# A Minibinder on a Transposase IS200-like Protein

The target is a bacterial Transposase IS200-like protein, and the binder is a minibinder of 67 residues.

Target sequence: MQCGATHTTPSTPHSVGPTKHITMSYTTSYYHIVIRTYRSEPTINEEYERELYAYIYGIAKNLKCQTYRIGGIADHIHMFVSLPSYLSLASFVQRVKTDSSKWLKANPHFPDFRGWGREYAGFSYSLRDKDMIVGYIMKQKEHHRKKTFAEEHRGFLTENGVSIDERYFLRDD

Starting binder sequence: PPPAFFFDPEALEEMFEFVFEQYKEDAPSPEELAGRLSRTMSSFRPQFNVDPGDFERLYRKILARVQ

The predicted pose of the binder on its target:
């Protein structure tokens, strides 16, 4: 069974005696997340990008997240993940950025990497959206043969109801 | 050195499965796929706290699926 949900188990049962029942809550938190390189420069060496994706997979696994897909091109990555109910999206992204940035800066295969951009985008979806989003992420190289990251990101924000303030769009200064 | 994530053997296997599937999508020759897997596994070996023999057994298990 492929499970898109993450489960959290309560730590303190309130039953009396030696026989206890563990109460579980049922939650799903699926996110399509985009992070970009500092100044949107193409600093992810595409020959070794799958090592980066595997490292990020490891970060997510340690956080008890289920990773469905990671992909991208040299100036940004996409992720589709589910998070446990106790982990905020902001905390997840901060851990991914912090730990992967340290790894990238120490890795000679990524000599031009200077950090991630300041903001991220992350929007929640349902299980029925999974195949569509995973498929989109699988085709990042194909998609960007004719469309820039900026064009894609503008569509992504607009599609999710986010108003774009041009003064801050894709800015790191 | 960068922070390392030390996984139990199950998590390590899941990570290798993830890498394997990503490389297969490029439809490489069996030899090219094995080469890409070898480079990736060598890059990650120091990041996992597992016995070298167990690491090698897992690597061979994944390679058996190249054909």
């Amino acid at each position: 069974m492929q499970c898109g949900a993450t489960h959290t188990t309560p730590s303190t049962p309130h039953s009396v005696g030696p026989t206890k029942h563990i109460t579980m809550s049922y939650t799903t938190s699926y996110y399509h997340i985009v992070i970009r390189t500092y100044r949107s420069e193409p600093t992810i060496n595409e020959e070794y990008e799958r090592e980066l994706y595997a490292y990020i997979y490891g970060i997510a696994k340690n956080l008890k997240c289920q990773t469905y897909r990671i992909g991208g091109i040299a100036d940004h990555i996409h992720m589709f993940v589910s998070l446990p109910s106790y982990l905020s999206l902001a905390s997840f992204v901060q851990r991914v950025k912090t730990d992967s940035s340290k790894w990238l800066k120490a890795n000679p295969h990524f000599p031009d990497f200077r950090g991630w951009g300041r903001e991220y985008a992350g929007f929640s979806y349902s299980l029925r959206d999974k195949d569509m989003i995973v498929g989109y992420i699988m085709k990042q190289k194909e998609h960007h043969r004719k469309k820039t990251f900026a064009e894609e990101h503008r569509g992504f924000l607009t599609e999710n109801g986010v108003s774009i303030d041009e003064r801050y769009f894709l800015r790191d200064d | 050195p960068p922070p390392a994530f030390f996984f139990d053997p199950e998590a390590l296997e899941e990570m290798f499965e993830f890498v394997f599937e990503q490389y297969k999508e490029d439809a490489p020759s069996p030899e090219e796929l094995a080469g890409r897997l070898s480079r990736t596994m060598s890059s990650f070996r120091p990041q996992f706290n597992v016995d070298p023999g167990d690491f090698e057994r897992l690597y061979r298990k994944i390679l058996a699926r190249v054909q």

All structures and binding outcomes described here are computed predictions; none has been measured.

## 1. F18L

The first design carries the substitution F18L, on the first helix of the binder. In the reference, which is the starting binder, F18 lies against the target's Y53, Y57 and I70, a patch made of two aromatic rings and an aliphatic side chain.

The modelled interaction gets much weaker, and the reference stays as it is. With L18 the model no longer settles on a dependable placement of the binder, so there are no new contacts to read. Leucine is also nonpolar, but it is smaller and lacks the ring. The likely reading is that this patch needs the size or aromatic character of phenylalanine.

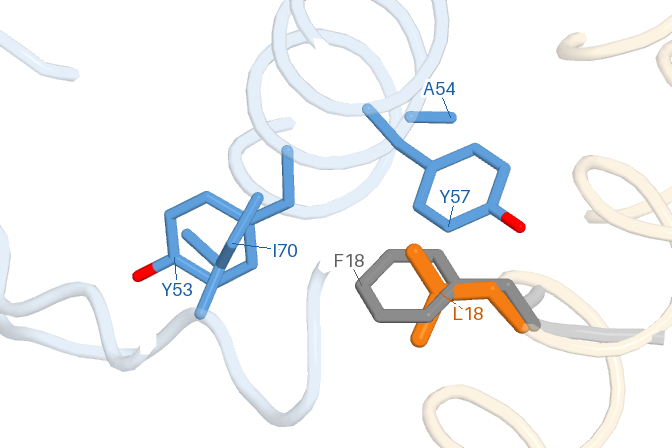
Close-up of F18L, with the old side chain in gray, the new one in orange, and the target's Y53, A54, Y57 and I70 in blue. Here and below, any dashes link polar atoms that lie close in one sampled model; the text follows the consensus of the predictions, so the two can differ.

## 2. R39K

This design changes R39 to lysine, on the second helix of the binder. R39 sits at the margin of the interface, with only a marginal contact to the target's E51.

The modelled interaction is essentially unchanged, and the reference is kept. K39 forms a salt bridge with the target's E47 and rests against its Y48, while the binder's Q22 gains an H-bond to the target's R69. Both versions of residue 39 are positively charged, which probably suits the acidic residues nearby, but the added contacts bring no visible predicted benefit.

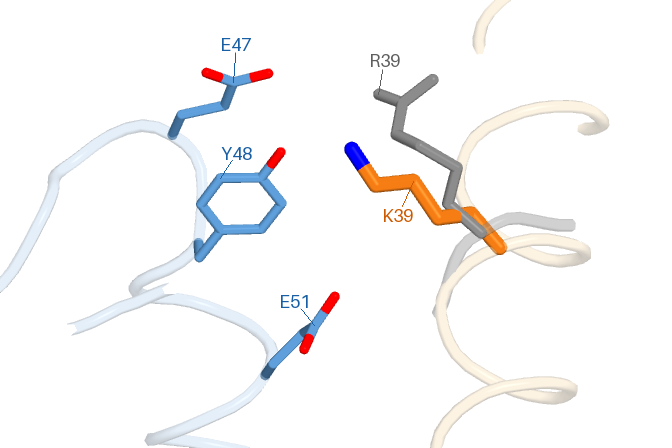
Close-up of R39K, with the target's E47, Y48 and E51.

## 3. A11D

The substitution is A11D, early in the binder's first helix. A11 is a small side chain resting against the target's K61.

The predicted outcome is about level with the reference, which again stays in place. D11 keeps the contact with K61 and adds a salt bridge to it, as expected for an acid beside a lysine. The whole binder shifts, however. Q22 gains H-bonds to the target's R69 and to the backbone of Y68 but leaves R50, F18 loses Y53, and E25 loses its salt bridge with R69. The new charge pair may simply be offset by these losses.

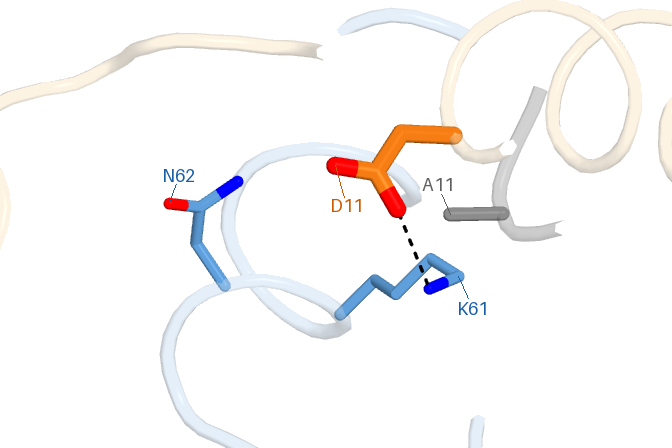
Close-up of A11D, with the target's K61 and N62.

## 4. F44K

Here F44, on the binder's second helix, becomes lysine. The phenylalanine lies against the target's E51, A54 and Y55.

The modelled interaction becomes far weaker, and F44 is retained. No reliable placement of the binder emerges, so the fate of K44 cannot be described. E51 might seem to invite a positive charge, but A54 and the ring of Y55 offer a largely nonpolar surface, where a charged side chain is probably a poor replacement for phenylalanine.

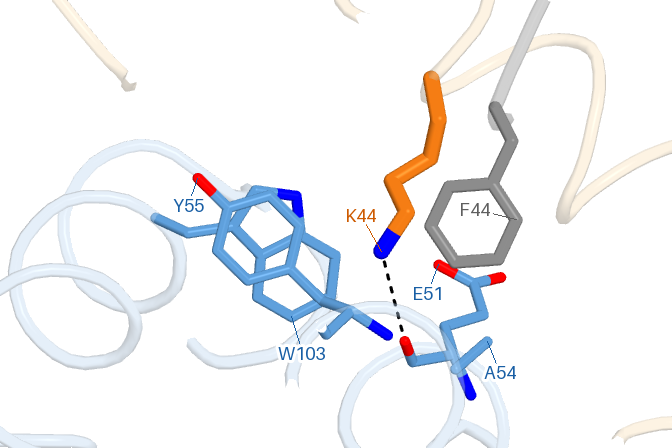
Close-up of F44K, with the target's E51, A54, Y55 and W103.

## 5. P28K

This design replaces P28 with lysine in the loop that joins the binder's two helices. P28 has no lasting contact with the target.

The modelled interaction gets stronger, and K28 is carried forward in the new reference. Yet K28 does not make a steady contact with the target either, and no other contact changes appear. The interface therefore does not explain the gain.

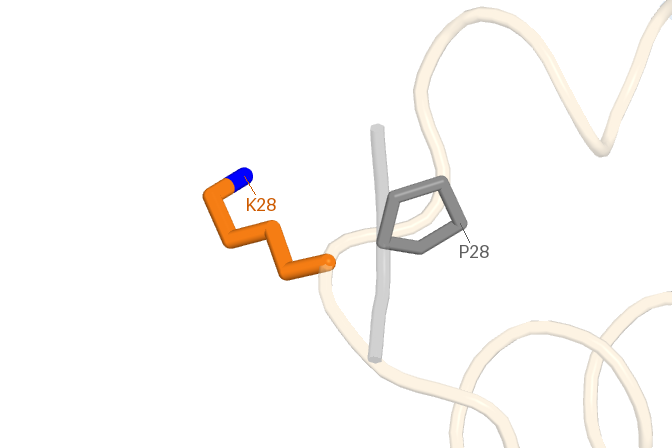
Close-up of P28K, where no target residue is close enough to be drawn.

## 6. P3G

The substitution is P3G, in the loop that leads into the binder's first helix. P3 touches the target's D99, and its backbone makes an H-bond to the target's Y55.

The modelled interaction weakens, so P3 stays. G3 keeps neither contact, and the neighboring P2 loses its hold on the target's W103, although the binder's Q47 now reaches that tryptophan. Glycine has no side chain and makes a loop more flexible, which may be why this segment loses its place on the target.

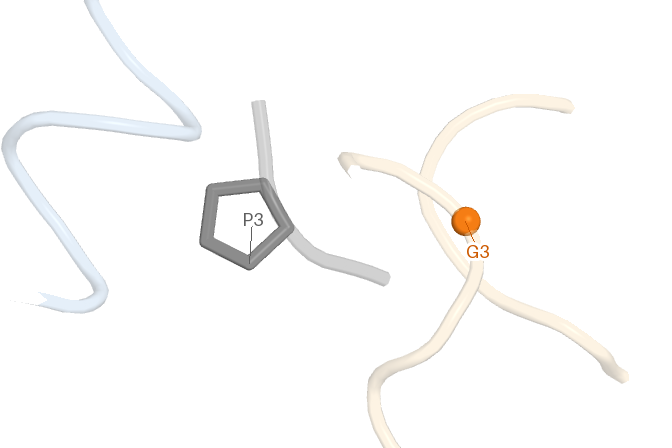
Close-up of P3G, with the old binder laid onto the new pose and no target residue close enough to be drawn.

## 7. F44M

Position 44 is now changed to methionine. In the current reference, F44 touches the target's E51, A54, Y55 and W103.

The outcome is predicted to be nearly the same as before, and the reference does not change. M44 holds on to A54 and Y55 but gives up E51 and W103, and the binder's F18 loses a contact with A54. Methionine is long and nonpolar, so it can plausibly cover the same surface without a ring.

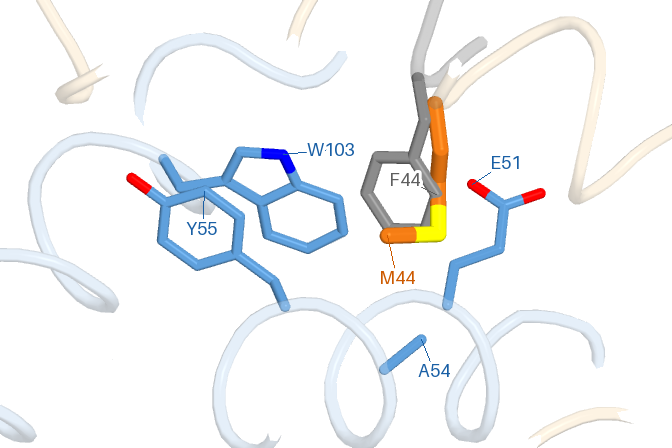
Close-up of F44M, with the target's E51, A54, Y55 and W103.

## 8. F18L

F18L is now made on the reference that carries K28. F18 here lies against the target's Y53, A54, Y57 and I70.

The modelled interaction is again much weaker, and F18 is kept. As in the first design, the binder has no dependable predicted position once leucine is in place. The change of background has not made the smaller side chain acceptable, which supports the inference that this site needs a full phenylalanine.

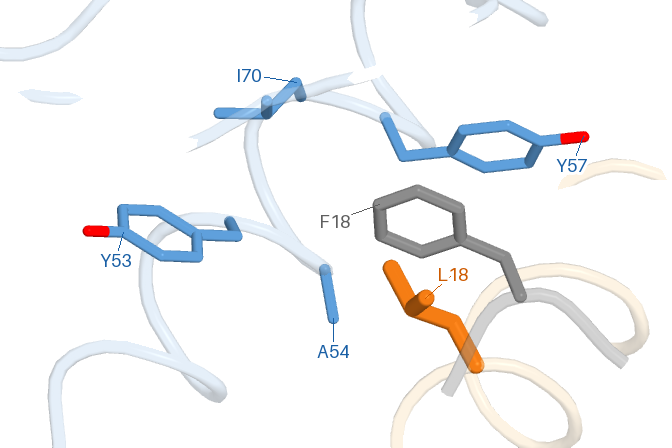
Close-up of F18L on the later reference, with the target's Y53, A54, Y57 and I70.

## 9. E25I

This substitution turns E25, near the end of the binder's first helix, into isoleucine. E25 forms salt bridges with two target arginines, R50 and R69.

The modelled interaction drops sharply, and the reference keeps E25. I25 rests against the target's M138 instead, and the binder's Q22 loses its H-bond to R50. One nonpolar contact probably cannot repay the loss of a negative charge placed between two positive ones.

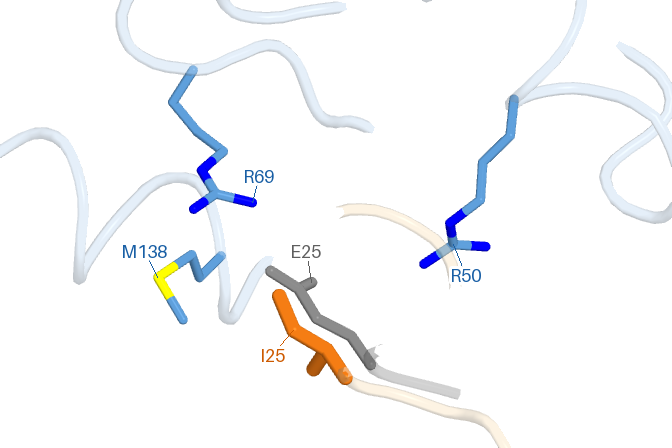
Close-up of E25I, with the target's R50, R69 and M138.

## 10. F44Y

F44 is replaced by tyrosine, which keeps the ring and adds a hydroxyl group. The phenylalanine touches the target's E51, A54, Y55 and W103.

The modelled interaction gets weaker, though not drastically, and F44 remains. Y44 still lies against A54, Y55 and W103, and its side chain makes H-bonds to the backbone of E51 and Y55. More H-bonds do not mean a better prediction here. Perhaps a polar group is costly at a mostly nonpolar contact, which would also fit the severe result with lysine and the neutral one with methionine.

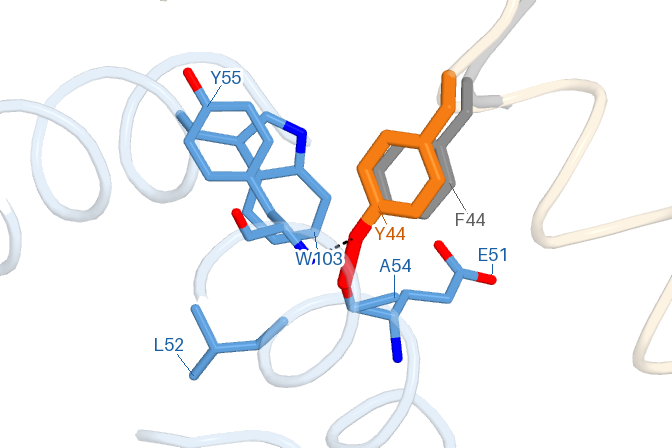
Close-up of F44Y, with the target's E51, L52, A54, Y55 and W103.

## 11. P9A

The change is P9A, at the beginning of the binder's first helix. P9 has no steady contact with the target.

The modelled interaction gets stronger, and A9 joins K28 in the reference. A9 does not touch the target either. Elsewhere, the binder's E14 gains a contact with the target's K61, while P2 loses one with A106. These small exchanges do not clearly account for the improvement.

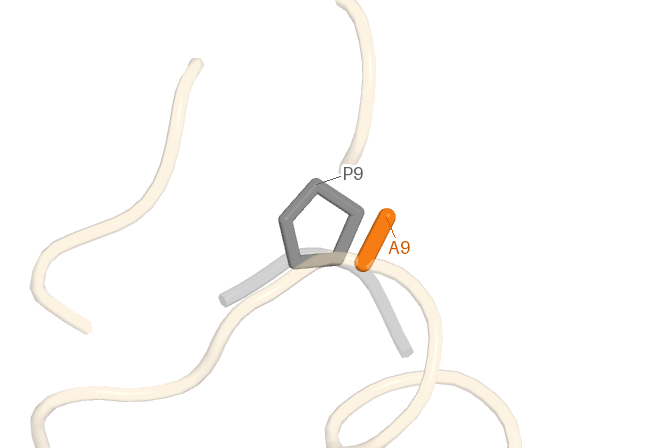
Close-up of P9A, where no target residue is close enough to be drawn.

## 12. E25D

E25 becomes aspartate, which has the same charge on a shorter side chain. In this reference, E25 forms a salt bridge with the target's R69.

The modelled interaction is far weaker, and E25 is retained. D25 has no salt bridge and sits against the target's M138. R69 picks up H-bonds from the binder's Q22 and from the backbone of E21, and F18 gains T67, but E14 loses K61. A negative charge alone seems not to be enough; the shorter side chain probably fails to reach the arginine.

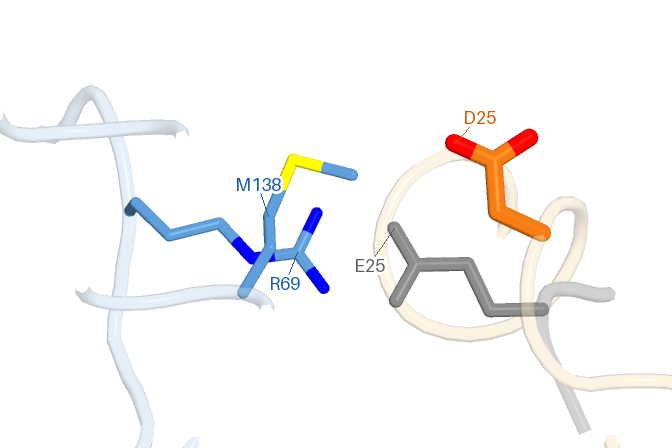
Close-up of E25D, with the target's R69 and M138.

## 13. P2L

This design changes P2 to leucine, in the loop at the start of the binder. P2 makes no lasting contact with the target in the current reference.

The modelled interaction gets stronger, and L2 is carried forward with A9 and K28. L2 lies against the target's K102 and W103. Other binder residues shift too: F5 gains N62, D26 gains R50, and Q47 gains an H-bond to Y55, while E14 loses K61 and M15 loses A54. A larger, more flexible nonpolar side chain beside a tryptophan is a plausible source of the gain.

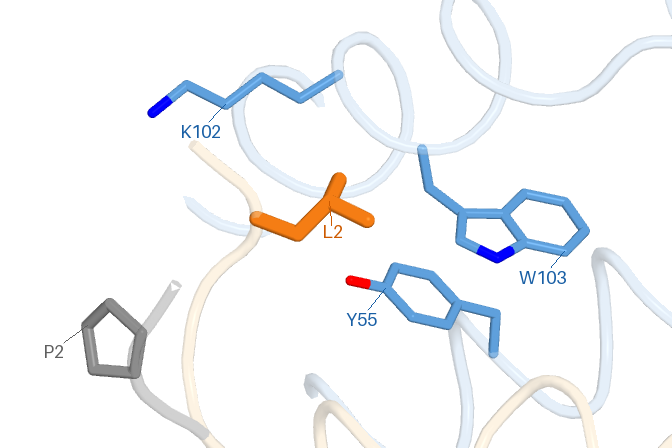
Close-up of P2L, with the old binder laid onto the new pose and the target's Y55, K102 and W103.

## 14. E25R

The substitution E25R reverses the charge at position 25. E25 forms salt bridges with the target's R50 and R69.

The modelled interaction becomes much weaker, and the reference is unchanged. R25 lies near R69, a residue of like charge, and also touches M138. F18 gains I70, but M15 loses G58, Q47 loses its H-bond to Y55, and the backbone of F6 loses its H-bond to N62. Repulsion between positive charges is the likely main problem.

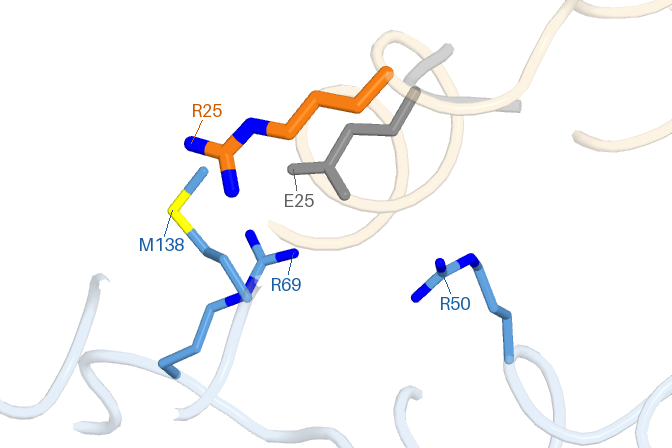
Close-up of E25R, with the target's R50, R69 and M138.

## 15. F5M

F5, in the loop before the binder's first helix, becomes methionine. The phenylalanine touches the target's Y55, G58, I59 and N62.

The modelled interaction is far weaker, and F5 stays. M5 keeps Y55 and G58 but loses I59 and N62. F18 gains Y53 and I70, while P3 loses D99, M15 loses G58, and the backbone of Q22 loses its H-bond to R50. The narrower methionine probably covers this surface less completely than the aromatic ring.

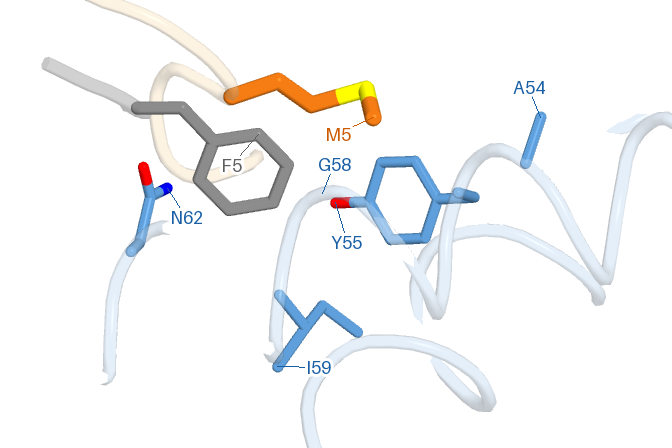
Close-up of F5M, with the target's A54, Y55, G58, I59 and N62.

## 16. F20R

The substitution is F20R, on the binder's first helix. F20 has no steady contact with the target.

The modelled interaction gets weaker, and F20 is kept. R20 makes no steady contact either, and the only recorded difference is that F18 loses A54. That is little to explain the result. Replacing a large nonpolar residue with a charged one might disturb the binder itself, but the contacts do not show this.

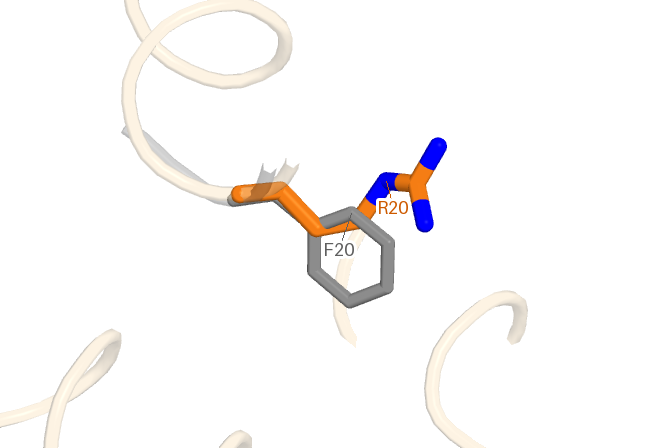
Close-up of F20R, where no target residue is close enough to be drawn.

## The final design

The best design combines P2L, P9A and P28K, and its modelled interaction is far stronger than that of the starting binder.

Final binder sequence: PLPAFFFDAEALEEMFEFVFEQYKEDAKSPEELAGRLSRTMSSFRPQFNVDPGDFERLYRKILARVQ

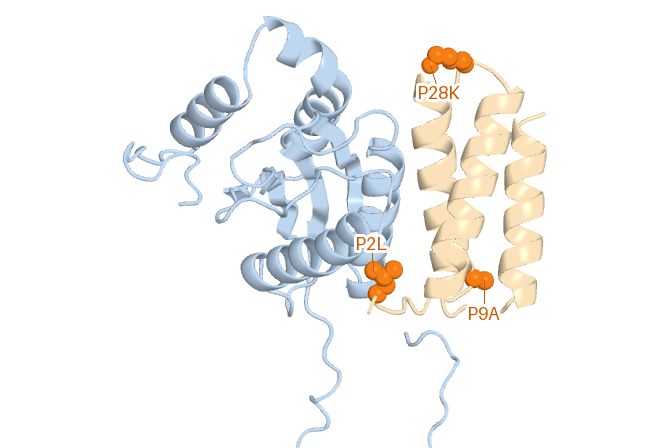
The whole final complex, with the target in pale blue, the binder in pale orange, and the side chains that differ from the start as orange spheres.

## What this target wants from a binder

The predictions favor a binder that joins nonpolar contacts to one well-placed negative charge. Position 25 should be glutamate, facing the target's R50 and R69. Isoleucine, arginine and even the shorter aspartate all fare much worse there.

Positions 5 and 18 favor phenylalanine. Methionine at 5 and leucine at 18 are both predicted to be very costly, so being nonpolar is not sufficient. Position 44, against A54, Y55 and W103, is more forgiving: methionine matches phenylalanine, tyrosine is weaker, and lysine is best avoided.

In the opening loop, leucine at position 2 is favored beside K102 and W103, and proline at 3 is preferred to glycine. Positions 11 and 39 tolerate the changes tried, but extra salt bridges there bring no predicted gain.

Residues away from the interface still matter. Alanine at 9 and lysine at 28 are favored and arginine at 20 is not, for reasons the contacts leave open.